Side-chain substitutions in a nanobody against antihemorrhagic factor HSF

The target is the cystatin fetuin-A-type domain of antihemorrhagic factor HSF from Protobothrops flavoviridis.

Target sequence: VRGDLECDDKEAKNWADDAVRYINEHKLHGHKQALNVIKNICVVPWNGDLVAVFLELNLLETECHVLDPTPVEKCTVRQQHNHAVEMDCDAKIMFNVETFKRDVFVKCH

Starting nanobody, numbered sequentially: QLQLVESGGGLVQAGGSMRLSCAASRNLINYITGWHRQAPGKQRELVAKIIAGVTIYADSVKGRFTISRDNTKNTVYLQMNSLKVEDTAVYYCAAQNVFTGALYWGQGTQVTVSS

Predicted complex (target, then binder):
Amino acid sequence: VRGDLECDDKEAKNWADDAVRYINEHKLHGHKQALNVIKNICVVPWNGDLVAVFLELNLLETECHVLDPTPVEKCTVRQQHNHAVEMDCDAKIMFNVETFKRDVFVKCH
Amino acid sequence: QLQLVESGGGLVQAGGSMRLSCAASRNLINYITGWHRQAPGKQRELVAKIIAGVTIYADSVKGRFTISRDNTKNTVYLQMNSLKVEDTAVYYCAAQNVFTGALYWGQGTQVTVSS
Repeated sequence: VRGDLECDDKEAKNWADDAVRYINEHKLHGHKQALNVIKNICVVPWNGDLVAVFLELNLLETECHVLDPTPVEKCTVRQQHNHAVEMDCDAKIMFNVETFKRDVFVKCH
Repeated sequence: QLQLVESGGGLVQAGGSMRLSCAASRNLINYITGWHRQAPGKQRELVAKIIAGVTIYADSVKGRFTISRDNTKNTVYLQMNSLKVEDTAVYYCAAQNVFTGALYWGQGTQVTVSS
């Protein structure tokens, strides 16, 4: 096993997937977004039993409409003028370490 | 999938100090990690848990025990000060995946506090 001690991409992906799921579930129209790149992740203590997870994400628009029940992982990336349609988002996950409740706040550009 | 190995236990006199370590086989960023203990004839009980510097302690150990985690070494520590005979137990490292709820245990390390 390699001894790389950098942020494990698999565990960071789990947090990012939480944020993307929230984005897709709360869109009223348009197409589902798929995770492309995790640009940054920062996990910090908050107050009480809370931990804040801050994420900077690059997302790709998919061919699946947000009301389509198809999981985003199975959706084809949408192409416009031979380029993928990208979106950058900042997300904050407020995580309760006792209850495992998650509150997600997202701002996309 | 996640393996946890405790070390640092042994015999100590009351009022003494001891530090336990728990080495994990992978990154712990998505895990709440901590320590539980089980004294003879008693149920296993939470001692302390931590994620990203957020800590929770059992009332019986507050002010005496300190949990910490070094994510670069995938290691969780328990510093135990002012030890009492009632702290005698097998101490288990635990990690719980925050997304699946899956719970992993180490094999345990004996801590014995003599008067």

All structures and binding effects described here are inferred by computation, not observed in experiments.

Round 1. Phe99Ile replaces a ring in the binder's CDR3 loop that rests against the target's helical residues Asn14, Trp15 and Asp18. The substitution leaves a weaker predicted binder. No reliable binding geometry emerges, perhaps because isoleucine cannot cover the helix as a flat ring does. The starting design remains the parent sequence, which is replaced only when a variant outranks it.

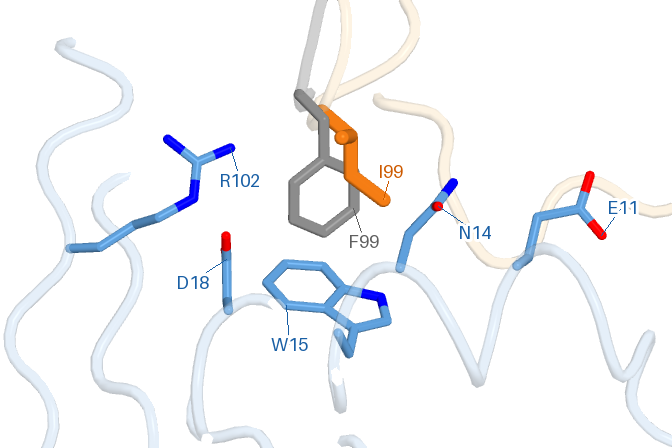
Phe99Ile on the parent's pose, with the old side chain gray, the new one orange, and target Glu11, Asn14, Trp15, Asp18 and Arg102 blue. Only one of the repeated predictions is pictured each time, with dashes for its possible hydrogen bonds; the discussion ignores those that don't recur across predictions.

Round 2. Ile32Val shortens a CDR1 residue touching target Val97 and Phe100, while Asn97Asp charges a binder residue that grazes that Phe100. The predicted effect is an improvement. Binder Val32 keeps both contacts and adds target Phe95, and binder Ile51, Ala52 and Val54 gain target Phe95, Val51 and Val97, respectively. Asp97 stays peripheral. A smaller residue 32 may let the surfaces settle closer, though neither change is tested alone. Both enter the parent sequence.

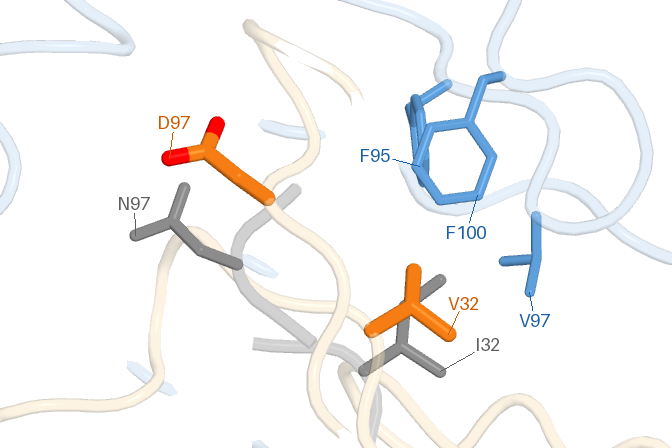
Ile32Val and Asn97Asp with target Phe95, Val97 and Phe100.

Round 3. Asn27Arg alters a contact with target Glu11, and Ile56Tyr one with target Val97 and Glu98. For binding, the pair is predicted to be detrimental. Arg27 forms a salt bridge to target Asp9, but Tyr56 only brushes Glu98, and binder Val32 loses target Val97. The lost nonpolar packing probably outweighs the new charge pair.

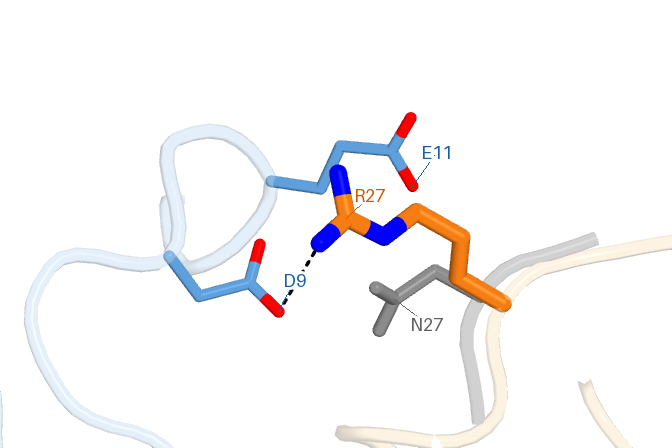
Asn27Arg with target Asp9 and Glu11.

Round 4. Ile29Arg, Val32Trp and Ala52His enlarge three binder residues. On the target, the first touches Asp9 and Val43, the second Phe95, Val97 and Phe100, and the third Val51. This variant's modelled hold is far weaker. It has no dependable placement, suggesting too much bulk for these sites.

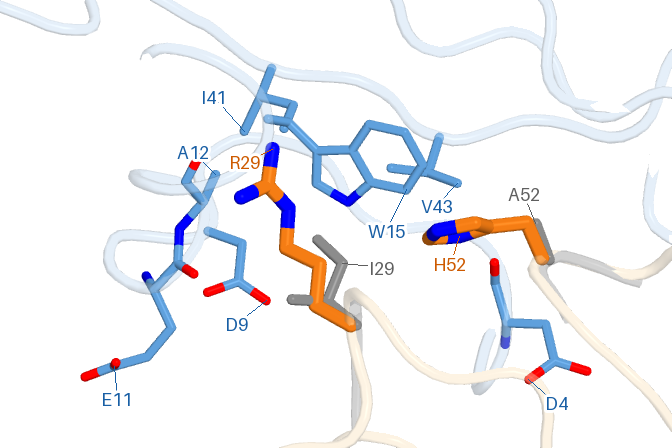
Ala52His and Ile29Arg on the parent's pose, near target Asp9, Trp15 and Val43.

Round 5. Asp97Tyr changes a residue skimming target Phe100, and Phe99Glu removes the ring lying against target Asn14, Trp15, Asp18 and Arg102. Together they leave a much weaker predicted binder, without a well-defined complex. Glutamate plausibly both sacrifices packing and repels Asp18.

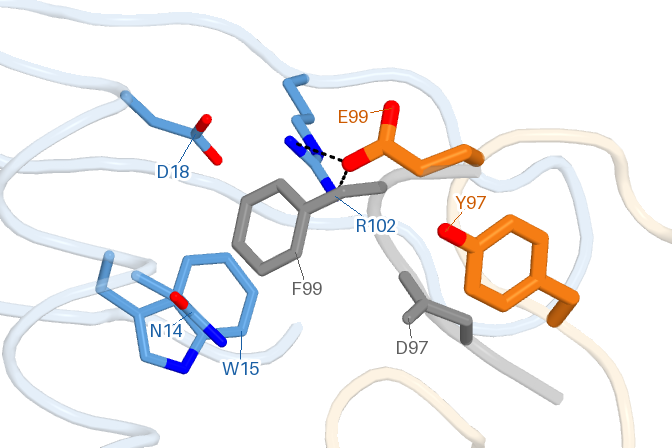
Phe99Glu and Asp97Tyr with target Asn14, Trp15, Asp18 and Arg102.

Round 6. Ile50Tyr changes a residue without lasting target contact, Ala52Leu one beside target Val51, and Phe99Trp the ring on the target helix. The computed result is a probable impairment. Trp99 retains the ring's contacts and Leu52 moves to target Trp15 and Val43, but the binder shifts, and its Val32 loses target Phe95 and Val97. The added bulk may lever it out of position.

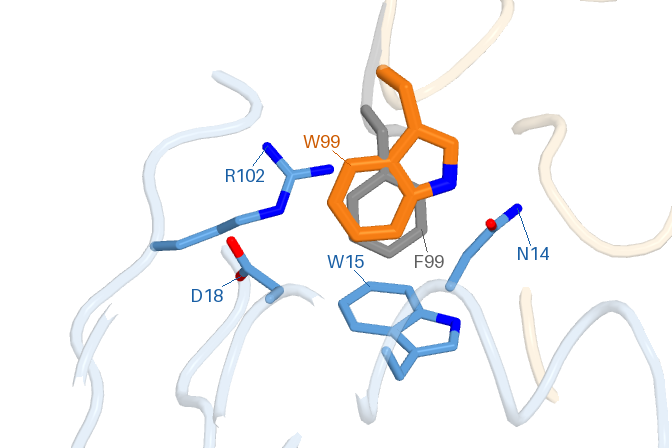
Phe99Trp with target Asn14, Trp15, Asp18 and Arg102.

Round 7. Ile29Val trims a contact with target Asp9 and Val43, Gln96Asn shortens one with target Phe100, and Ile50Leu reshapes a residue with no steady partner. For binding, the set is predicted to be strongly detrimental. No trustworthy geometry results. The shorter side chains may fail to reach the target, but the contacts cannot settle the cause.

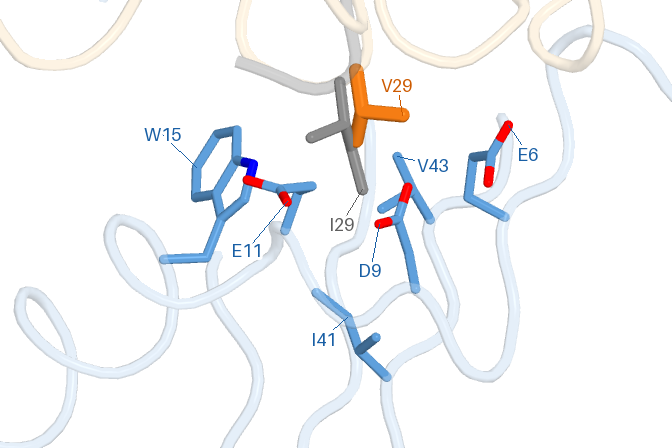
Ile29Val on the parent's pose, near target Asp9, Glu11 and Val43.

Round 8. Asn27Glu and Gln96Leu change residues touching target Glu11 and Phe100, respectively, while Ile50Gly removes a side chain lacking steady contact. The variant's expected hold is far weaker, and its placement is unresolved. Glutamate may repel the target's Asp9 and Glu11, and glycine may loosen the binder's CDR2.

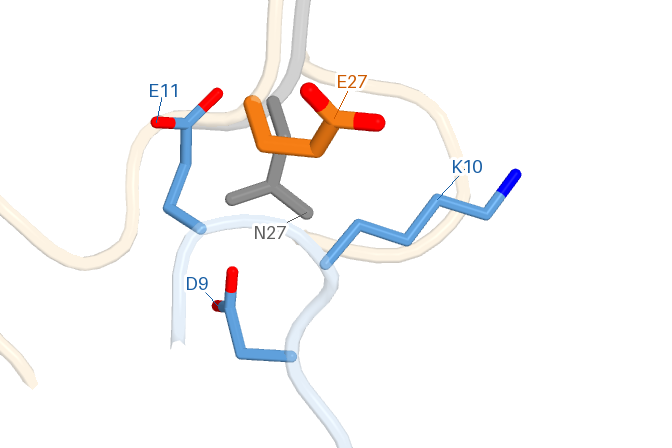
Asn27Glu with target Asp9, Lys10 and Glu11.

Round 9. Ile51Met alters a contact with target Phe95 and Val97, Val54Trp enlarges a residue against target Pro45, Asp49, Val51 and Val97, and Phe99Gln replaces the helix-facing ring. They leave a far weaker predicted binder with no convincing fit. Crowding at position 54 and lost aromatic packing at 99 are both plausible causes.

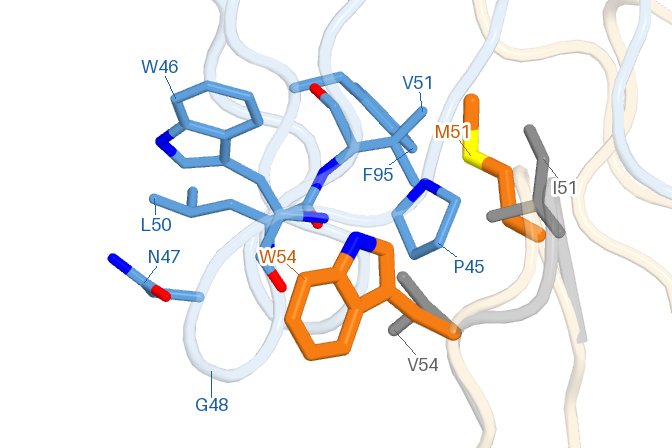
Val54Trp and Ile51Met on the parent's pose, near target Pro45, Val51 and Phe95.

Round 10. Ile29Leu moves a side-chain branch beside target Asp9 and Val43, and Val32Tyr puts a ring where valine meets target Phe95, Val97 and Phe100. The prediction is a severe impairment, with no reliable complex. As in round 4, a large aromatic residue may not fit at position 32.

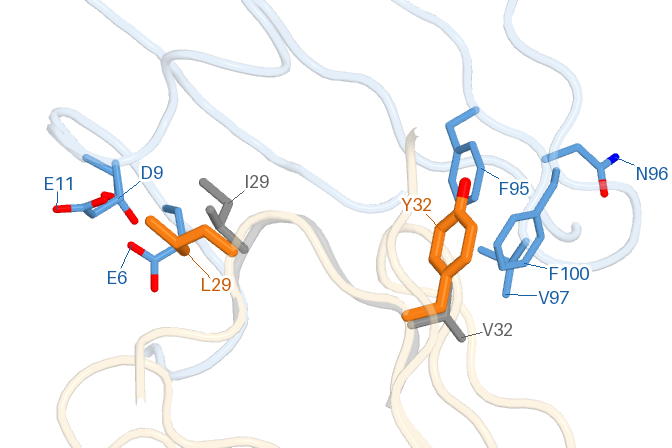
Val32Tyr and Ile29Leu on the parent's pose, near target Asp9, Phe95, Val97 and Phe100.

Round 11. Asn30His replaces a hydrogen-bond partner of target Trp15, and Ala52Leu enlarges the methyl group against target Val51. For modelled binding, the pair is highly detrimental. The binder's position becomes uncertain. Since the Leu52 variant in round 6 still has a defined position, histidine may add to the disruption.

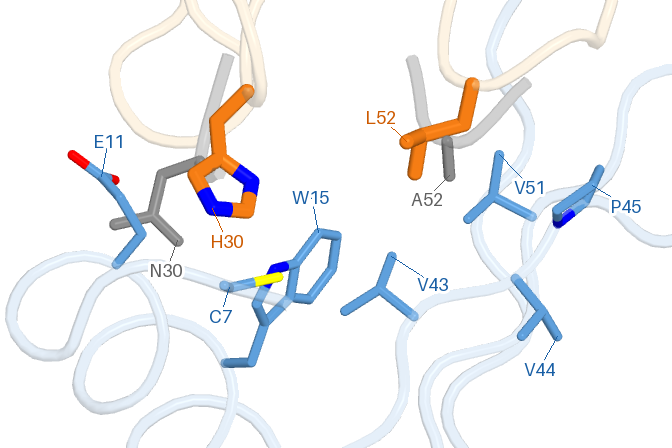
Ala52Leu and Asn30His with target Glu11, Trp15, Val43 and Val51.

Round 12. Ala52Leu, beside target Val51, now accompanies Gly53Ala and Val98Ile. Binder Gly53 grazes target Asp4, while Val98 contacts target Trp15 and Phe95 and hydrogen-bonds through its backbone to Arg102. The computed hold is weaker. Ile98 adds target Phe100 and Leu52 adds target Val43, but binder Ile29, Asn30 and Val32 lose target Val43, Trp15 and Phe95, respectively. The local gains seem to come at CDR1's expense.

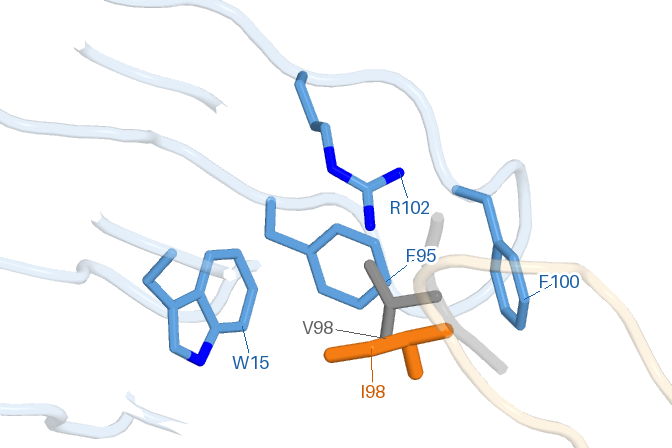
Val98Ile with target Trp15, Phe95, Phe100 and Arg102.

Round 13. Asn30Gln lengthens the amide bonded to target Trp15, and Phe99Asn shrinks the residue covering the target helix. They leave a weaker predicted binder. Gln30 hydrogen-bonds to target Asn14 instead, while Asn99 scarcely reaches Asn14, Asp18 and Arg102. Losing the ring is the likelier cost, given round 1.

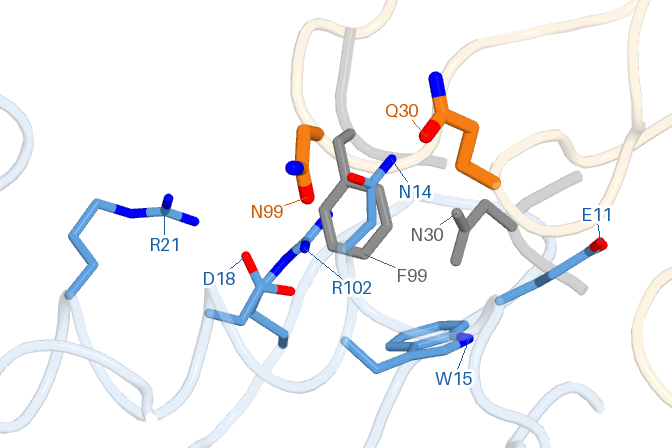
Phe99Asn and Asn30Gln with target Asn14, Trp15, Asp18 and Arg102.

Round 14. Gln96Ile makes the contact with target Phe100 nonpolar, and Phe99Gln makes the contact with the target helix polar. A large impairment is expected. No clear binding mode remains, suggesting that a hydrophobic residue at 96 cannot make up for the missing ring.

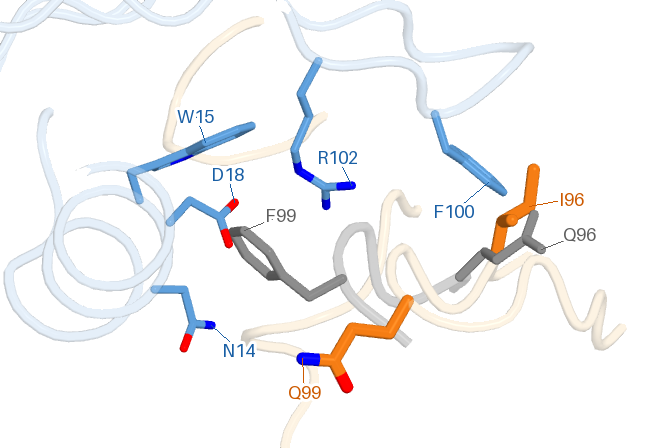
Phe99Gln and Gln96Ile with target Asn14, Trp15, Asp18 and Phe100.

Round 15. Ile29Lys, Ala52Trp and Phe99Leu change the residues touching, in turn, target Asp9 and Val43, target Val51, and the target helix. For predicted binding, the combination is severely detrimental. The complex is poorly defined. Tryptophan probably overfills alanine's space, and leucine lacks phenylalanine's flat face.

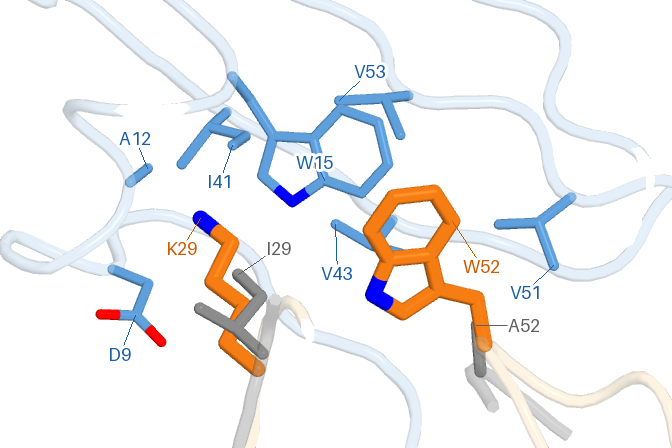
Ala52Trp and Ile29Lys on the parent's pose, near target Asp9, Trp15, Val43 and Val51.

Round 16. Ile29Tyr enlarges the residue against target Asp9 and Val43, and Val98Leu the one against target Trp15 and Phe95. The variant's modelled hold is weaker. Tyr29 touches target Glu11 and Val43, and Leu98 adds target Phe100, but binder Val32 and Ile51 both lose Phe95. Larger side chains again appear to displace their neighbours.

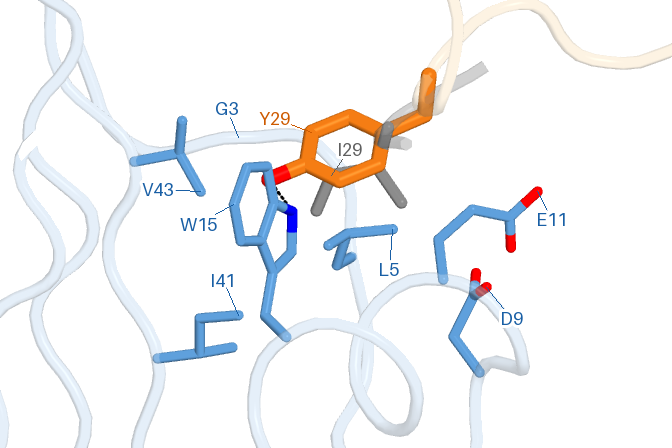
Ile29Tyr with target Asp9, Glu11, Trp15 and Val43.

Round 17. Ala52Tyr, Gln96Leu and Phe99Trp alter the contacts with target Val51, Phe100 and the helix, respectively. They leave a much weaker predicted binder that cannot be placed reliably. Crowding at position 52 would fit the earlier rounds, although the three effects cannot be separated.

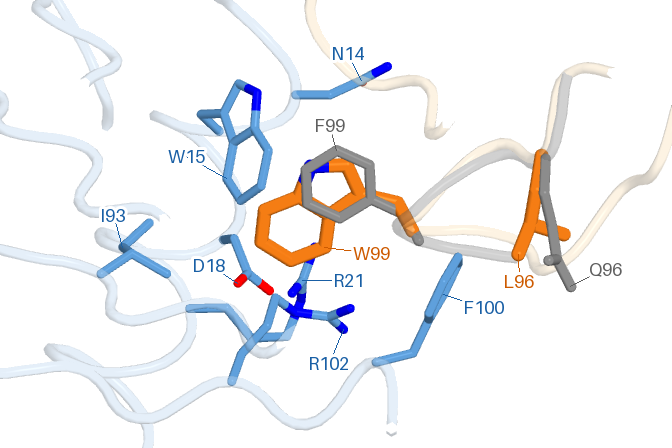
Phe99Trp and Gln96Leu on the parent's pose, near target Asn14, Trp15, Asp18 and Phe100.

Round 18. Asn30Asp exchanges the amide bonded to target Trp15 for a similarly sized carboxylate. The computed result is a probable improvement. Asp30 touches and hydrogen-bonds to target Asn14. Binder Lys49 gains a hydrogen bond to the backbone of target Val97, and Ile56 reaches target Asp49, although binder Ile29, Ile51 and Phe99 lose target Val43, Phe95 and Arg102, respectively. A carboxylate is a strong hydrogen-bond acceptor, which may suit the Asn14 amide. Asp30 joins the parent sequence.

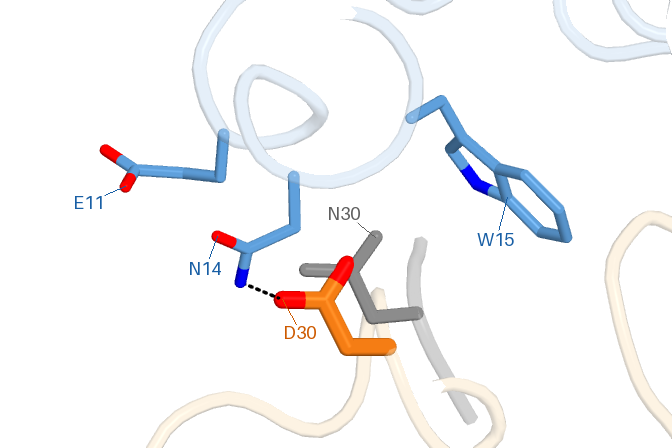
Asn30Asp with target Glu11, Asn14 and Trp15.

Round 19. Ile51Phe enlarges a residue touching target Val97, Asp97Asn restores the binder's original amide near target Phe100, and Ala102Glu changes a residue without steady target contact. For binding, the set is predicted to be beneficial. Phe51 spans target Trp15, Val51, Phe95 and Val97, and binder Val98 adds target Phe100. Binder Lys49 loses its Val97 contacts, and Asp30 keeps only its hydrogen bond to target Asn14. The ring plausibly fills a hydrophobic hollow, but the charge changes at binder positions 97 and 102, both still peripheral, could contribute. All three substitutions are kept.

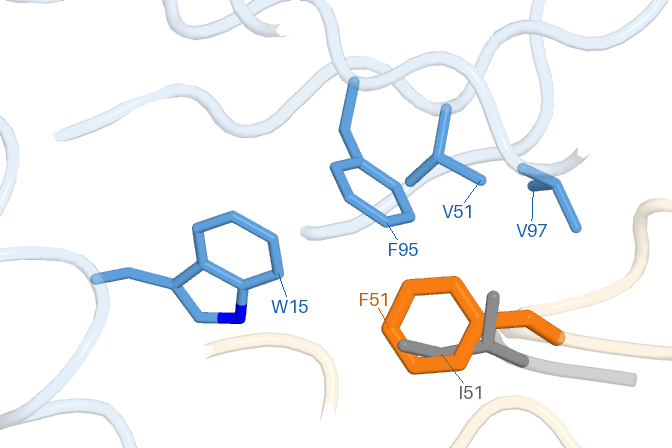
Ile51Phe with target Trp15, Val51, Phe95 and Val97.

The best design is the round 19 variant. It differs from the start by Asn30Asp, Ile32Val, Ile51Phe and Ala102Glu, ranks far above it in predicted binding, and has a confidently modelled interface.

Final sequence: QLQLVESGGGLVQAGGSMRLSCAASRNLIDYVTGWHRQAPGKQRELVAKIFAGVTIYADSVKGRFTISRDNTKNTVYLQMNSLKVEDTAVYYCAAQNVFTGELYWGQGTQVTVSS

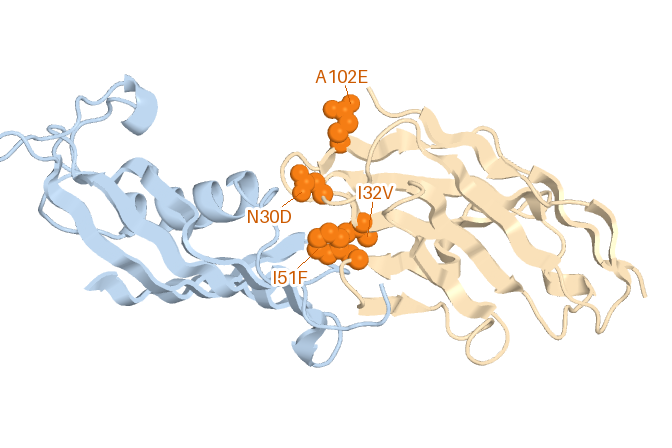
The whole final complex, with the target pale blue, the binder pale orange, and side chains that differ from the start as orange spheres.

The predictions favor a close nonpolar fit over target Trp15, Val51, Phe95, Val97 and Phe100. In the binder, this means phenylalanine at 51, compact valines at 32, 54 and 98, alanine at 52 and isoleucine at 56. Binder Gln96 lies against target Phe100, and the backbone of Val98 bonds to target Arg102. The target helix is best served by phenylalanine at 99 and by aspartate at 30, which accepts a hydrogen bond from Asn14.

The predictions disfavor replacing binder Phe99, enlarging Ala52, placing rings at 32, 54 or 56, and changing Ile29 or Gln96, although most of this evidence comes from combined substitutions. New contacts seem to help only when the binder's packing around target Phe95 and Val97 largely survives.